# Side-chain swaps in a minibinder against desulfoferrodoxin

The target is desulfoferrodoxin from Clostridia.

Target sequence: MELKFYVCEHCGNMVEMVKSSGVPMMCCGQKMTEIIPGTVDAAREKHVPVYEVNGNAVLVRVGAVEHPMQDVHYIEWIALQTRQGVQRKALKPGEKPEASFALCEGDEVVAAYAYCNLHGLWKA

Starting binder: GLAEVIRQLEESLDEENDAVVIEALKEMAEEGVDKIDPRDYRAVYREGRRVAKRKLAERKAAQ

Predicted structure:
Amino acid sequence: MELKFYVCEHCGNMVEMVKSSGVPMMCCGQKMTEIIPGTVDAAREKHVPVYEVNGNAVLVRVGAVEHPMQDVHYIEWIALQTRQGVQRKALKPGEKPEASFALCEGDEVVAAYAYCNLHGLWKA
Amino acid sequence: GLAEVIRQLEESLDEENDAVVIEALKEMAEEGVDKIDPRDYRAVYREGRRVAKRKLAERKAAQ
Repeated sequence: MELKFYVCEHCGNMVEMVKSSGVPMMCCGQKMTEIIPGTVDAAREKHVPVYEVNGNAVLVRVGAVEHPMQDVHYIEWIALQTRQGVQRKALKPGEKPEASFALCEGDEVVAAYAYCNLHGLWKA
Repeated sequence: GLAEVIRQLEESLDEENDAVVIEALKEMAEEGVDKIDPRDYRAVYREGRRVAKRKLAERKAAQ
């Protein structure tokens, strides 16, 4: 149920593990590091995503208090996990830290994820 | 350069949650830190966190 993300501490490559065999993923001659949500000590109110559902539309904001969107410090992407799949939207500095998603008929939100370039992954 | 990147990082960080990290970044700006590309903002921040963790450990050992 929980999405799993990994990063290479050397080059910064980031991947989502779509299917796991249990074999470690390697990048730059070393194991990629799993990014665990909520493990970096930072302002939760600015990092934990919040979302609202209106009909088949979902708006995810990061967070209850707006996160910075500067070149050195911003939300790189927001992901929405639903029962039927996963959607992800990349953000750029200067944009609002939010993303809108559409649900297909019969779908439901399971979790929202946000990734901060400095403070890591956060989940709601 | 490095000092300017550190200044921008400090401006964006939450002082309540990042106070020791902000202190560490200020020291790095004054002293310089070799082998870190200032364009790698994550690496600069990670070094600040490493220094902050060491400072906190030193404070606890001195109690």

All structures and outcomes here are computed predictions, and none has been measured experimentally.

## 1. Leucine in place of Tyr41

Binder Tyr41, in helix 3, rests against target Asp71 and Val72. The leucine variant is predicted to perform worse than the baseline, here the starting design. Leucine keeps Val72 but loses Asp71, suggesting that it lacks the ring's reach.

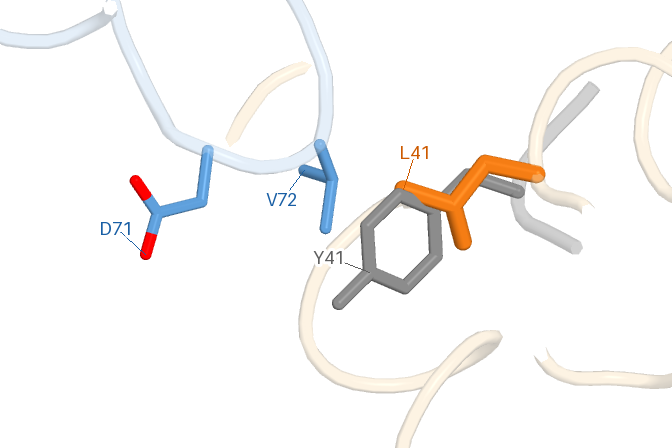
Leucine (orange) replaces binder Tyr41 (gray) beside target Asp71 and Val72 (blue). These views use one predicted model apiece and draw its polar contacts as dashes; only those that persist from model to model count as bonds in the text.

## 2. Tryptophan in place of Arg42

Binder Arg42, in helix 3, forms a salt bridge with target Glu9. With tryptophan installed, the design is expected to be an inferior binder. The indole lies against target Val7, Glu9 and Gly12, but this packing apparently cannot replace the charge pair.

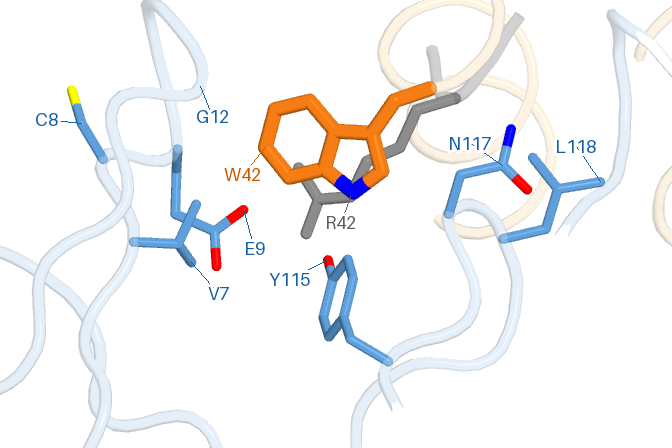
Tryptophan replaces binder Arg42 near target Val7, Glu9 and Gly12.

## 3. Threonine in place of Asp14

Binder Asp14, in the loop after helix 1, only grazes target Lys46. The predicted effect on affinity is beneficial, and Thr14 joins the baseline. Threonine is just as peripheral, but binder Leu13, Arg46 and Arg49 gain packing with target Leu118, Glu9 and Val40, respectively. The benefit may be indirect, through a better-seated loop.

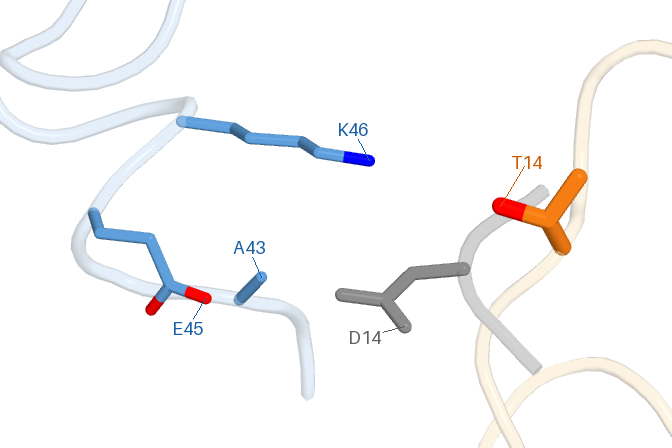
Threonine replaces binder Asp14 near target Ala43, Glu45 and Lys46.

## 4. Asparagine in place of Asp40

Binder Asp40, in the loop before helix 3, has no lasting target contact. According to the prediction, asparagine makes the binder no better or worse at holding the target, and the baseline stands. Asn40 brushes target His10, while binder Asn17 and Arg49 lose contact with target Asp41 and Val40. The charge here seems unimportant.

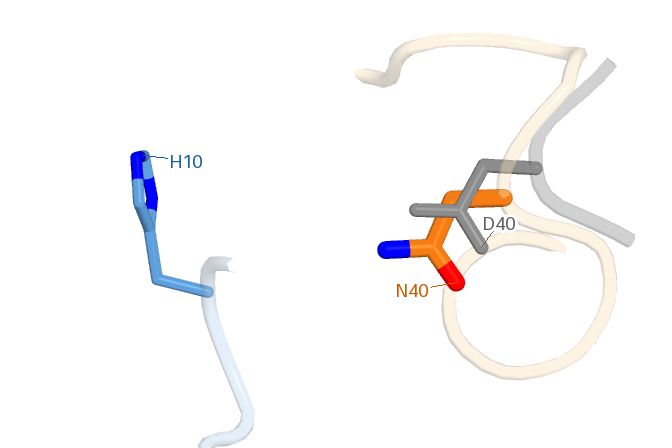
Asparagine replaces binder Asp40 near target His10.

## 5. Asparagine in place of Asp18

Binder Asp18, in helix 2, hydrogen-bonds to target His119. In the model, the asparagine variant performs worse than the baseline. Asn18 makes no persistent contact, and binder Asn17, Arg46 and Arg49 lose packing, although Arg49 gains a hydrogen bond to the backbone of target Asp41. A charged carboxylate is probably a better partner for the histidine than a neutral amide.

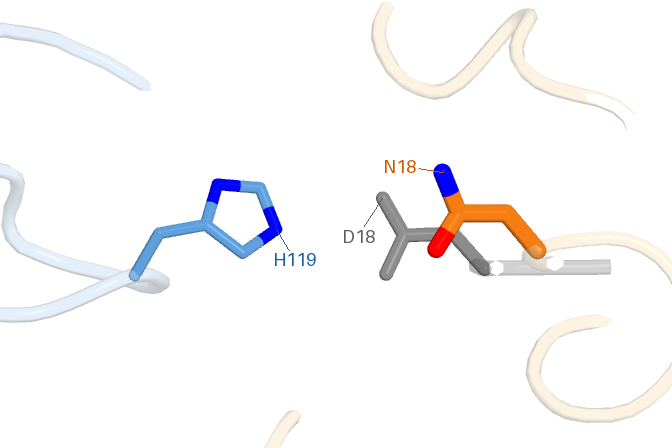
Asparagine replaces binder Asp18 near target His119.

## 6. Proline in place of Asn17

Binder Asn17, at the start of helix 2, leans on target Asp41. With proline installed, the design is predicted to be a superior binder and becomes the baseline. Pro17 keeps that contact, while binder Glu15 loses a hydrogen bond to the backbone of target Ala43. Proline suits a helix's first turn, so backbone stiffening may explain the gain.

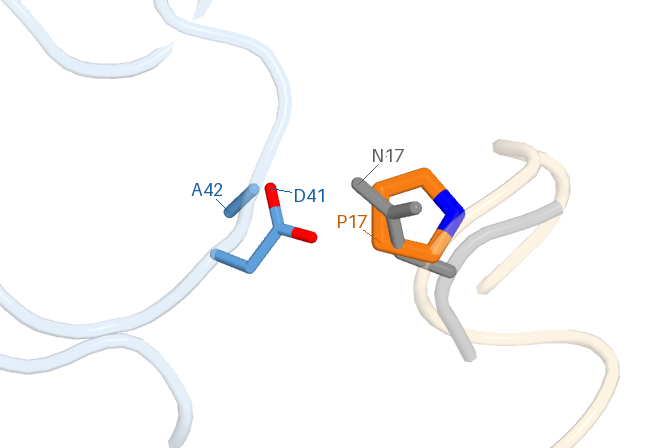
Proline replaces binder Asn17 beside target Asp41 and Ala42.

## 7. Isoleucine in place of Glu15

Binder Glu15, in the loop before helix 2, forms a salt bridge with target Lys46 but lies near the like-charged target Glu45. The computed effect on affinity is strongly detrimental. The variant cannot be placed reliably on the target, so its contacts are unknown. Losing the acidic partner for Lys46 is a plausible cause.

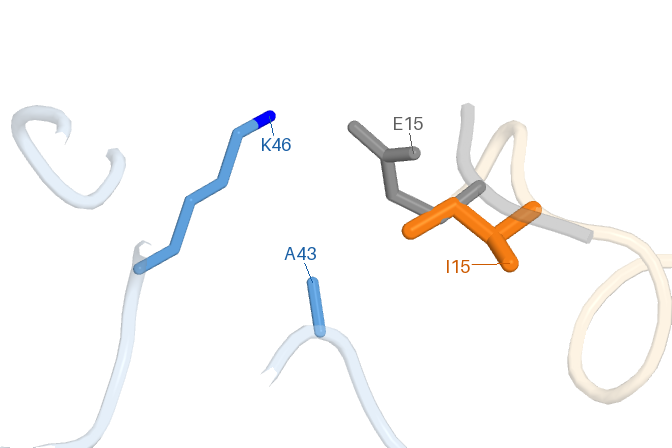
Isoleucine replaces binder Glu15, shown with target Ala43 and Lys46.

## 8. Aspartate in place of Glu15

Binder Glu15 again starts between the attraction of target Lys46 and the repulsion of target Glu45. The prediction is that aspartate makes the binder better at holding the target, and Asp15 is carried forward. It retains the salt bridge and nestles against target Ala43 and Lys46, while binder Pro17 gains contact with target Ala42. The shorter acid appears to keep the useful pairing while avoiding Glu45.

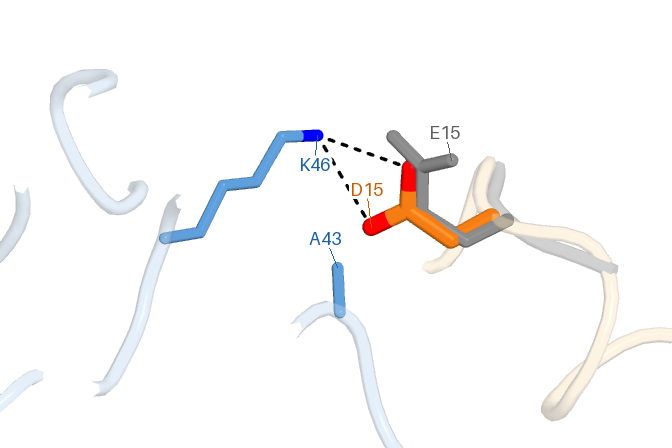
Aspartate replaces binder Glu15 beside target Ala43 and Lys46.

## 9. Glutamate in place of Leu56

Binder Leu56, late in helix 3, does not consistently touch the target. The glutamate variant is predicted to perform on par with the baseline and is not kept. Glu56 also stays clear, which probably explains the tolerance. Elsewhere, gains and losses may offset each other: binder Glu16 takes over from Asp15 at target Ala43, for example.

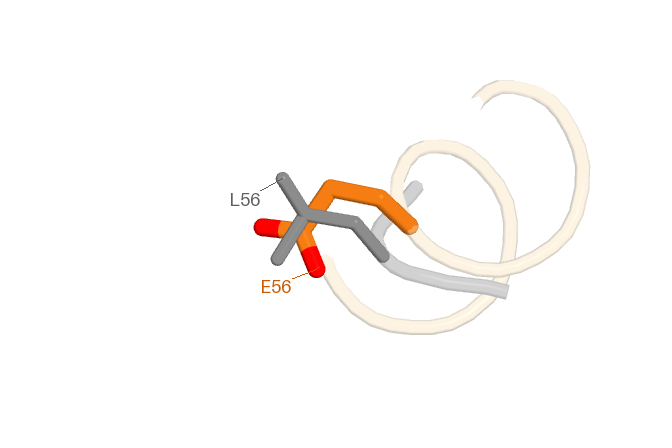
Glutamate replaces binder Leu56, with no target residue close enough to draw.

## 10. Valine in place of Ile36

Binder Ile36, in the loop between helices 2 and 3, makes no sustained target contact. With valine installed, the design is expected to be an equivalent binder, and isoleucine stays. Valine is likewise off the interface, where losing a methyl group seems harmless.

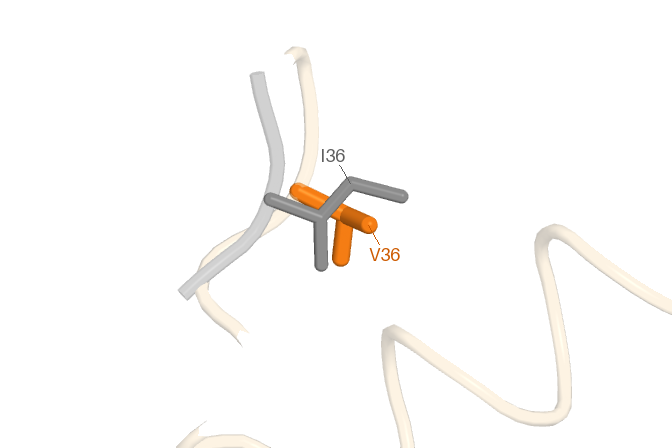
Valine replaces binder Ile36, with no target residue near enough to show.

## 11. Glutamine in place of Tyr41

Binder Tyr41 still spans target Asp71 and Val72. The modelled effect of glutamine on affinity is detrimental. Like leucine, it retains only Val72. Polar and aliphatic replacements thus share a shortfall, pointing to the ring's shape.

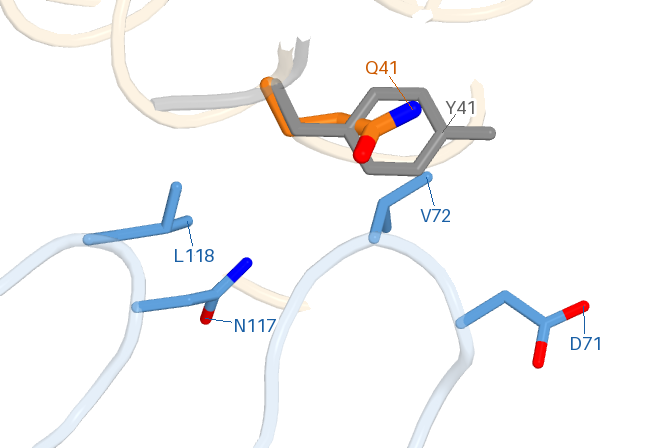
Glutamine replaces binder Tyr41 near target Asp71 and Val72.

## 12. Phenylalanine in place of Arg42

In the current baseline, binder Arg42 pairs with target Glu9, lies against target Val7 and hydrogen-bonds to target Tyr115. Phenylalanine is predicted to make the binder far worse at holding the target. The ring merely skims target Asn117 and Leu118, and binder Arg46 also loses its salt bridge to Glu9. Together with round 2, this suggests that aromatic bulk cannot replace arginine's charge and hydrogen bonding.

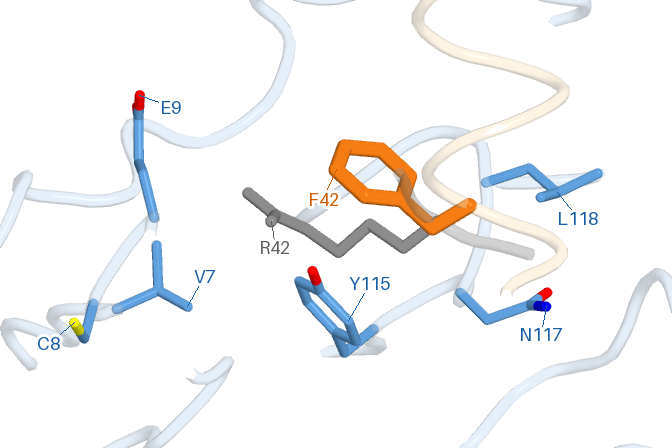
Phenylalanine replaces binder Arg42 near target Glu9, Tyr115, Asn117 and Leu118.

## 13. Phenylalanine in place of Tyr41

The phenol of binder Tyr41 covers target Asp71 and Val72. In the model, the phenylalanine variant performs on par with the baseline, which keeps tyrosine. Phenylalanine preserves the contact with Asp71 as well as Val72, unlike leucine or glutamine. The ring therefore appears to matter and the hydroxyl to be dispensable.

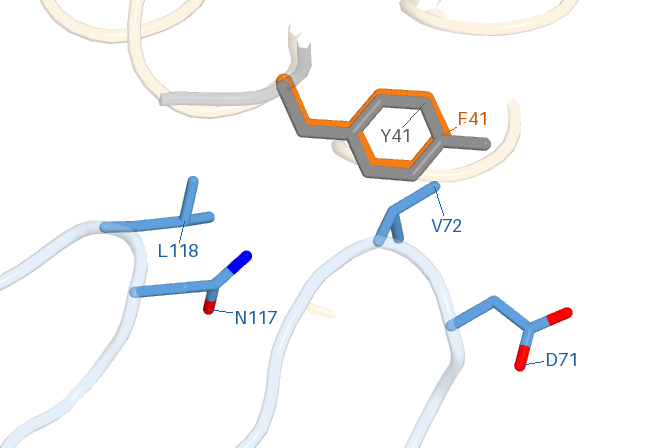
Phenylalanine replaces binder Tyr41 beside target Asp71 and Val72.

## 14. Histidine in place of Leu9

Binder Leu9, in helix 1, sits against target Val72. With histidine installed, the design is predicted to be a greatly inferior binder. His9 touches target Val72 and Leu118, but binder Leu13 loses target His73 and Leu118, and binder Asp15 loses target Ala43. Despite new contacts from binder Ser12 and Glu16, the polar ring probably fits this hydrophobic patch poorly and unseats Leu13.

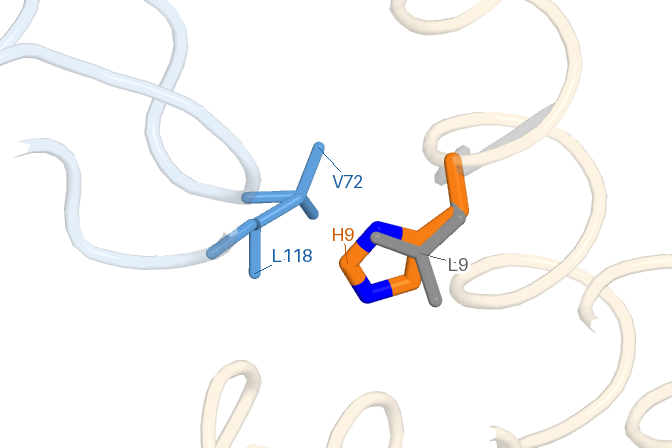
Histidine replaces binder Leu9 beside target Val72 and Leu118.

## 15. Leucine in place of Pro17

Binder Pro17 fits against target Asp41 and Ala42. The expected effect on affinity is strongly detrimental. Leucine retains only Asp41, a change that hardly explains so large a drop. Since proline also outperforms asparagine, its compact shape and backbone constraint are probably what count.

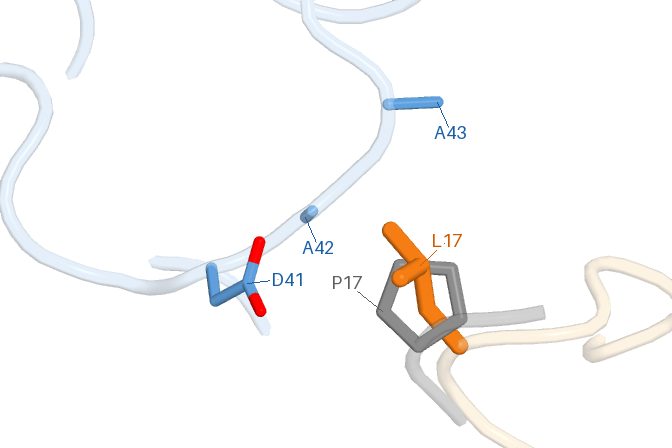
Leucine replaces binder Pro17 near target Asp41, Ala42 and Ala43.

## 16. Glutamine in place of Arg46

Binder Arg46, in helix 3, forms a salt bridge with target Glu9 and hydrogen-bonds to its backbone. According to the prediction, glutamine leaves the binder no better or worse at holding the target, and arginine is retained. Gln46 makes only glancing contact with Glu9, perhaps tolerable because binder Arg42 remains to pair with it.

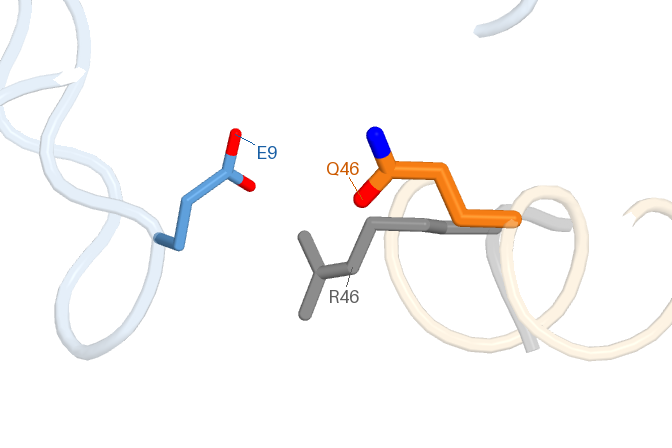
Glutamine replaces binder Arg46 near target Glu9.

## What the predictions favor

The best design comes from round 8 and carries Thr14, Asp15 and Pro17. It is predicted to bind far better than the start, with a confidently modelled interface.

Final binder: GLAEVIRQLEESLTDEPDAVVIEALKEMAEEGVDKIDPRDYRAVYREGRRVAKRKLAERKAAQ

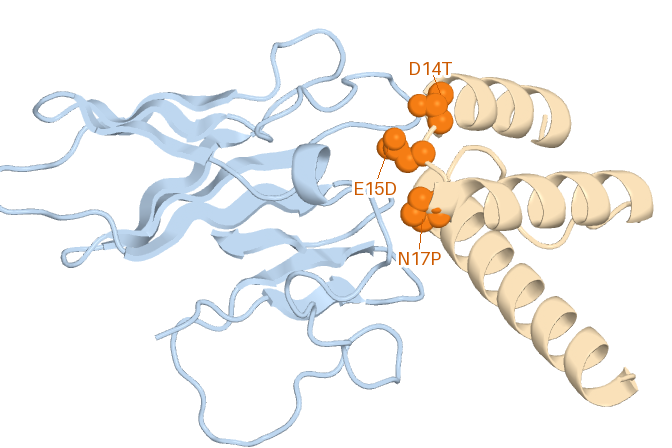
The final complex shows the target in pale blue, the binder in pale orange and the changed side chains as orange spheres.

The predictions favor hydrophobic cover for target Val72 and Leu118, with leucine at binder position 9 and an aromatic ring at 41. Binder Gln8, Ser12, Leu13 and Tyr45 extend the interface over target Val72, His73, Leu118 and His119, and binder Arg49 meets target Val40, though none of these is swapped.

The favored polar partners are binder Arg42 for target Glu9, binder Asp18 for target His119, and a short acid at binder position 15 for target Lys46. Nearby in the binder, threonine is preferred to aspartate at 14, and proline at 17 fits target Asp41 and Ala42. Binder positions 36, 40, 46 and 56 tolerate the swaps tried, without predicted gain.

In the binder, the predictions argue most strongly against histidine at 9, isoleucine at 15, leucine at 17 and phenylalanine at 42. They also disfavor asparagine at 18, leucine or glutamine at 41, and tryptophan at 42.